# Minibinder variants against Arabidopsis HEME1

The target is chloroplastic uroporphyrinogen decarboxylase 1 (HEME1) from Arabidopsis thaliana.

Target sequence: SSSSSDPLLVKAAKGQAISRPPAWMMRQAGRYMAVYQKLAKKHPSFRERSENTDLIVEISLQPWQAFRPDGVIIFSDILTPLPAFGVPFDIEEVKGPVIQSPIRTEEDMKRLHPIDFEKLQFVGDSLKILRREVGEHAAVLGFVGAPWTIATYIVEGGTTRTYTVIKNMCHTAPDVLRALLSHLTKAITEYVVYQVEHGAHCIQIFDSWGGQLTPEMWERWSKPYIEEIIHAVKKRCPDTPIVFYINGNGGLLERMKGTGADVIGLDWTVDMADGRRRLGSEVSVQGNVDPAYLFSPLPALTEEIERVVKCAGPKGHILNLGHGVLVGTPEEAVAHFFETARNLDYQTLFQNHVPAEKAEPELVV

Starting binder sequence: SPEEIKKLIEEASRLLEEARKRLEQAEEKAKQGDYEKALEIVKEALELVEKAIERAEKAYEEAEEAGDPWLIIGALFLIWFAQFLQELAEKLLKEIEKKLKE

All structures and binding outcomes here are computed, not measured.

## Binder helix 1 and the packing face of helix 3

Trial 1. Following E17N, the target is predicted to be bound far more weakly than by the starting design, which is retained. Binder E17, in helix 1, lies against target E282. Removing a like charge might seem helpful, yet the asparagine variant has no reliable placement on the target. The contacts do not explain the loss.

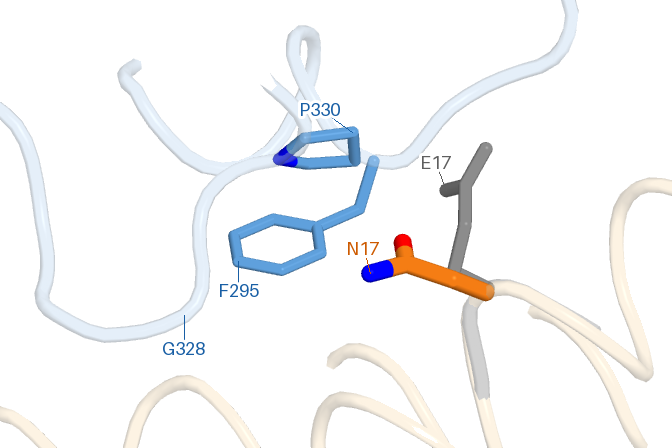
E17N near target F295, G328 and P330, with the old binder laid onto the new pose, the old side chain gray, the new one orange and target residues blue. Only one of the repeated predictions is pictured each time, with dashes for its possible hydrogen bonds; the text goes by what most predictions agree on, which may be fewer bonds.

Trial 2. With I73W introduced, predicted affinity falls steeply, and the starting design stays. Binder I73, in helix 3, nestles against target A17, I18 and Q347. With tryptophan the binding mode becomes uncertain, perhaps because the broad ring cannot fit a space suited to isoleucine.

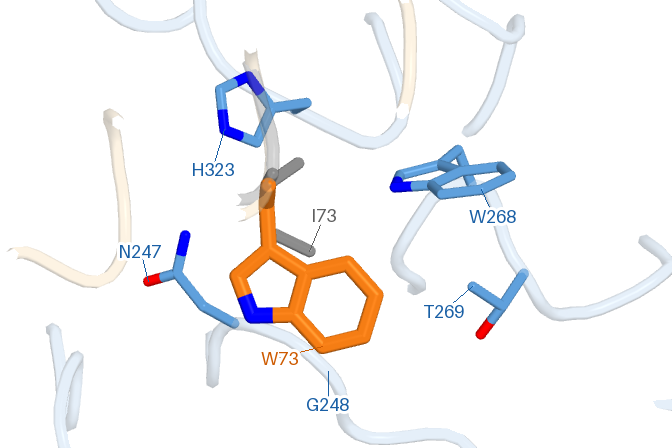
I73W near target N247, W268 and H323, with the old binder overlaid on the new pose.

Trial 3. Modelled affinity after F84L stands above that of the starting design, and the mutation is carried forward. Binder F84, in helix 3, touches A273 and R277 on a target helix. Leucine keeps only R277, and binder I73 loses touch with target Q347. Lost contacts do not account for a gain, though leucine may sit more comfortably along the arginine's hydrocarbon stem.

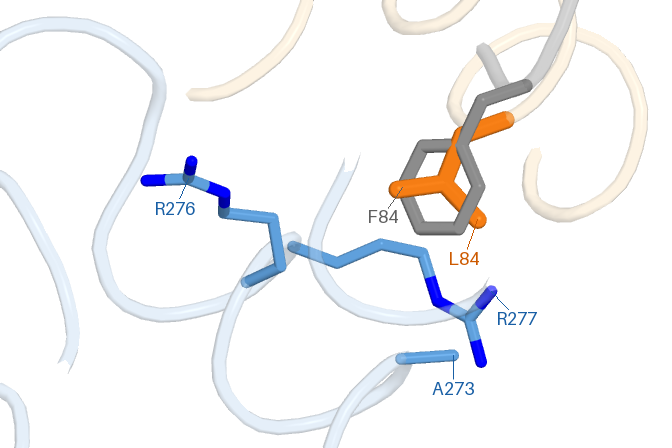
F84L beside target A273, R276 and R277.

Trial 4. The L76F mutation is predicted to hurt binding badly relative to the best design so far, and is dropped. Binder L76, in helix 3, rests on target Q347 and V354, whereas the variant finds no convincing pose. Both side chains are hydrophobic, which suggests a problem of size or shape.

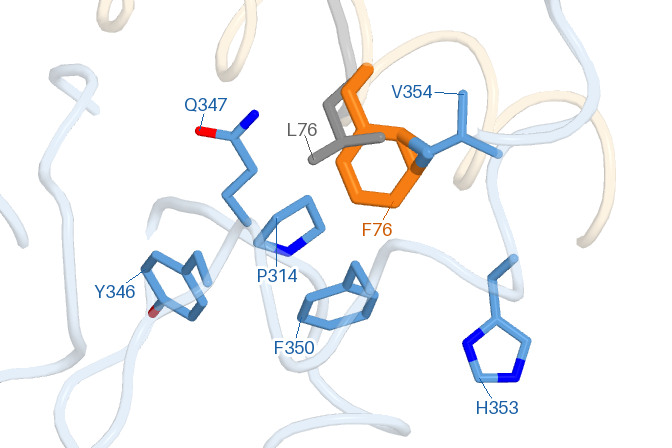
L76F among target P314, Q347, F350 and V354.

Trial 5. The computed consequence of I73Q for complex formation is a large loss, so isoleucine stays. In the best design so far, binder I73 contacts target A17; with glutamine, no dependable complex emerges. A polar amide is probably a poor partner for alanine's methyl group.

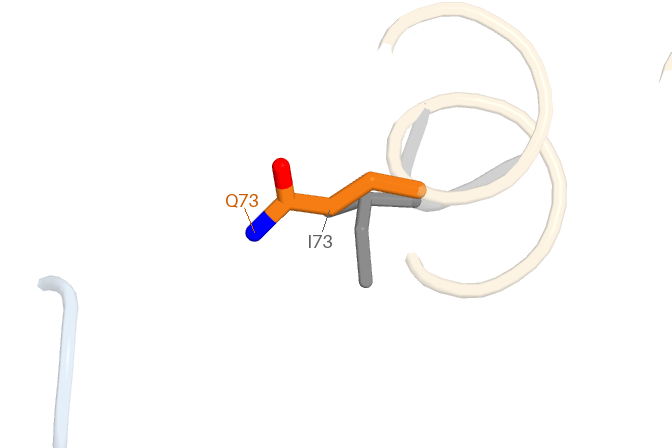
I73Q with the old binder overlaid on the new pose and no target residue close enough to draw.

## Around target K315 and the G280–E282 loop

Trial 6. Comparing G74E with the best design so far, the predicted binding advantage goes to the variant, which is adopted. Binder G74, in helix 3, only grazes target A17. Glutamate reaches both A17 and K315 on the target's loops and forms a salt bridge with the lysine. Added packing and charge pairing plausibly supply the gain.

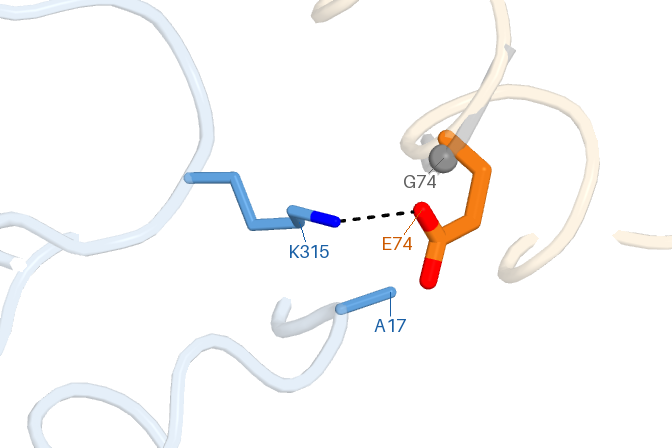
G74E beside target A17 and K315.

Trial 7. Following S13G and I73M together, the target is expected to be bound far less well than by the best design so far, and neither is kept. Binder S13, in helix 1, has no lasting target contact, while I73 now meets target A17, Y346 and Q347. The variant cannot be placed with confidence. Glycine may loosen the helix, and methionine lacks isoleucine's branched shape, but their effects cannot be separated.

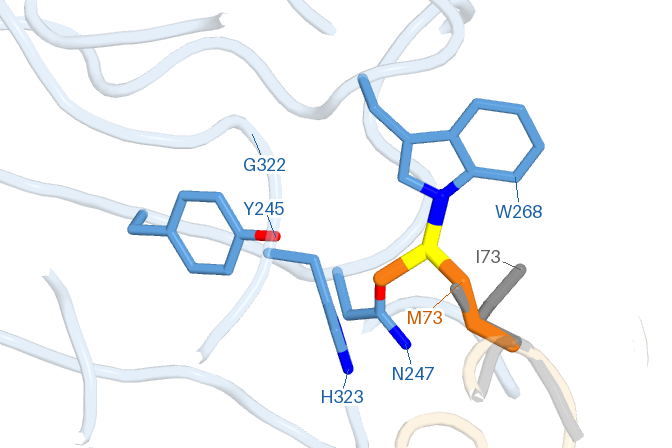
I73M near target Y245, W268 and H323, with the old binder overlaid on the new pose.

Trial 8. With S13A and F81T introduced, computed affinity probably falls, so the pair is set aside. Binder F81, in helix 3, covers target G280 and S281, while S13 is unengaged. The variant docks differently, with its A13 on target F295 and G328 and its T81 on target A292 and F295. Losing the ring may release the original loop, although neither mutation is tested alone.

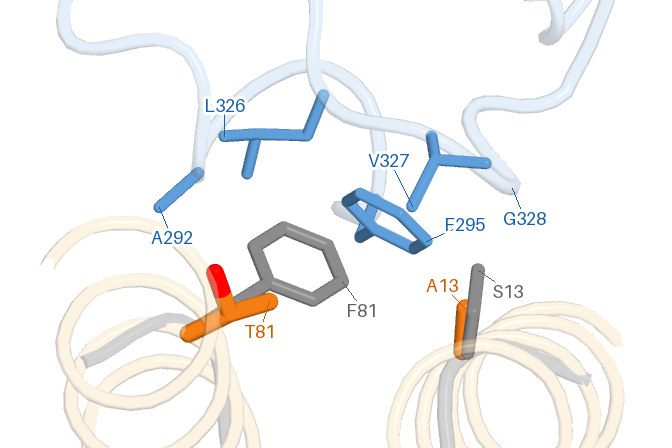
F81T and S13A near target A292, F295 and G328, with the old binder overlaid on the new pose.

Trial 9. Predicted affinity after S13R and W70R stands above that of the best design so far, and both are carried forward. Binder R13 makes a salt bridge to target E282, where serine had no steady partner. In helix 3, binder W70 lies across target A17, I18 and S19, but R70 merely brushes A17. Binder L76 also gains contact with target P314, and binder W80 with target H353. The new charge pair is a plausible contributor, but the credit cannot be divided.

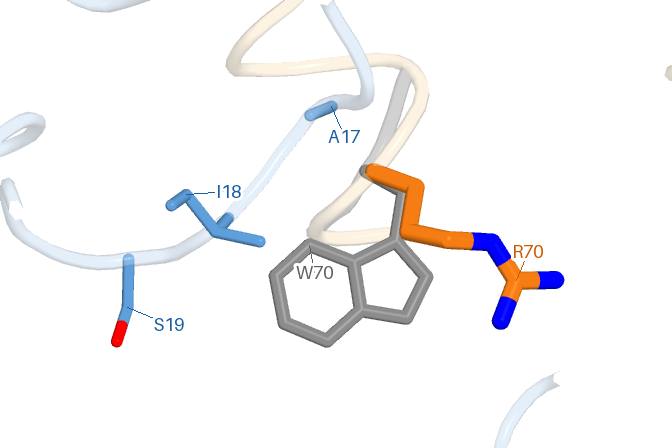
W70R beside target A17, I18 and S19.

Trial 10. The F77Y mutation hurts modelled binding and is not kept. Binder F77, in helix 3, sits against target S281, P314 and K315. Tyrosine preserves that packing and adds hydrogen bonds to target R276 and the S281 backbone. Among other shifts, binder L76 leaves target P314, and binder R13 approaches the like-charged target K315. The hydrogen bonds may not repay these changes and the cost of stripping water from the hydroxyl.

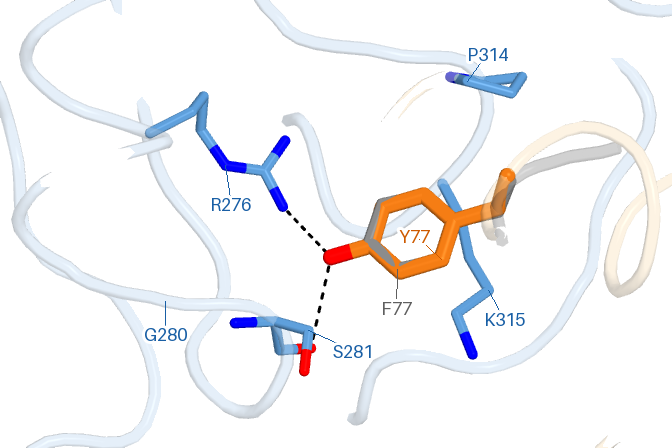
F77Y among target R276, S281, P314 and K315.

## The target helices bearing R277 and F350

Trial 11. Between L88Q and the best design so far, predicted binding is about a tie, and leucine stays. Either side chain at this helix 3 position leans on target R277, with some contacts rearranging elsewhere. The position apparently does not require a fully hydrophobic residue.

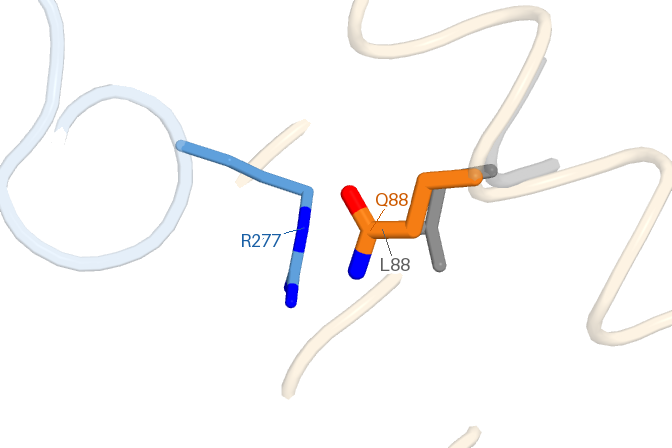
L88Q beside target R277.

Trial 12. Following L76V, the target is predicted to be held far more weakly than by the best design so far, which is retained. Binder L76 now contacts target P314 and F350, whereas valine touches only target V354. The salt bridge from binder R13 to target E282 also disappears, as does the packing of binder I72 on target Q347. Valine is shorter and less favorable in helices; taken with L76F, this suggests a need for leucine's particular reach and shape.

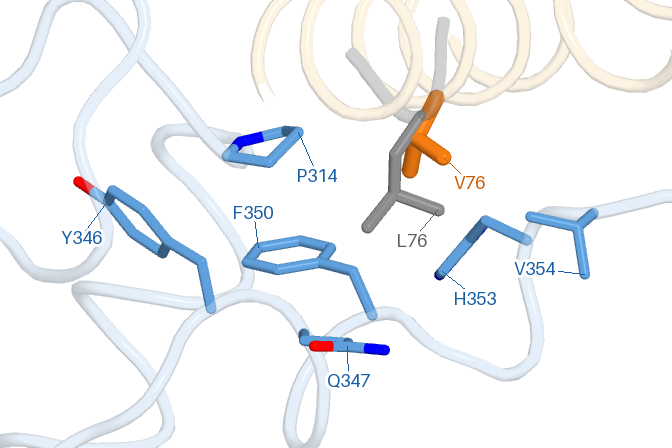
L76V among target P314, F350 and V354.

Trial 13. With E61D and L84Q introduced, expected affinity drops sharply, and both are discarded. Binder E61, in helix 2, scarcely reaches target K358, and binder L84 rests on target R277. The variant has no trustworthy pose. Aspartate may weaken the helix or glutamine may spoil nonpolar packing, and this trial cannot tell which.

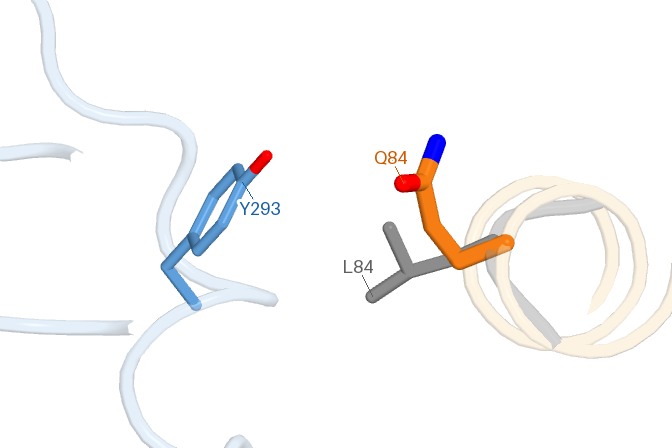
L84Q near target Y293, with the old binder overlaid on the new pose.

Trial 14. Computed affinity after W80V stands far below that of the best design so far, so tryptophan remains. Binder W80, in helix 3, spans target R276, A312, G313, P314, F350 and H353, and hydrogen-bonds to the backbone of target K310. Valine offers neither that surface nor a side-chain donor, which likely explains why no well-defined complex is predicted.

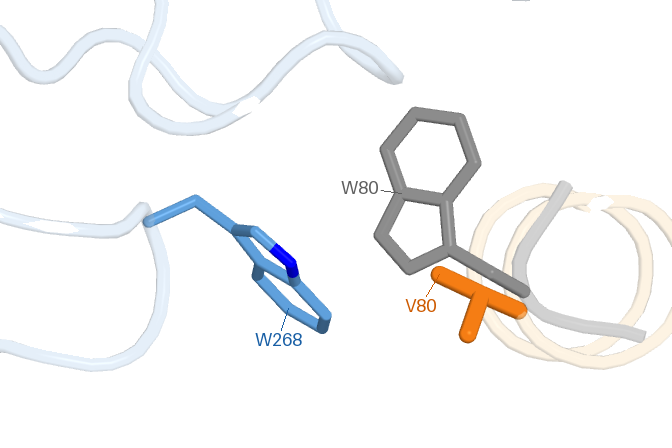
W80V near target W268, with the old binder overlaid on the new pose.

## The whole interface

The best design overall comes from trial 9 and carries S13R, W70R, G74E and F84L. It is predicted to bind far better than the start, with a confidently modelled interface.

Final binder sequence: SPEEIKKLIEEARRLLEEARKRLEQAEEKAKQGDYEKALEIVKEALELVEKAIERAEKAYEEAEEAGDPRLIIEALFLIWFAQLLQELAEKLLKEIEKKLKE

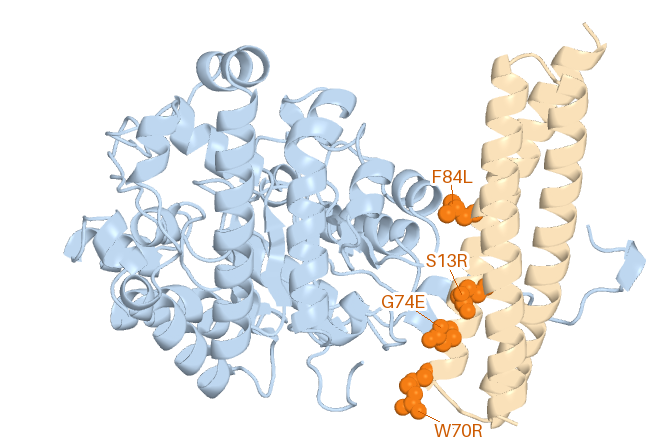
The final complex, with the target pale blue, the binder pale orange and side chains that differ from the start as orange spheres.

The predictions favor a closely fitted hydrophobic face on binder helix 3. They prefer tryptophan at 80 against target A312–P314, phenylalanine over tyrosine at 77, leucine at 76 beside target F350, and isoleucine at 73 beside target A17. Leucine outranks phenylalanine at binder position 84, while the case for keeping binder F81 is more tentative.

Around that face they favor complementary charges: glutamate at 74 for target K315 and, on the evidence of a paired mutation, arginine at 13 for target E282. Binder position 88 tolerates glutamine, and 70 accepts arginine alongside S13R. The predictions argue against shrinking binder W80, resizing L76, putting a bulky or polar residue at 73, or replacing E17 with asparagine simply because it faces a like charge.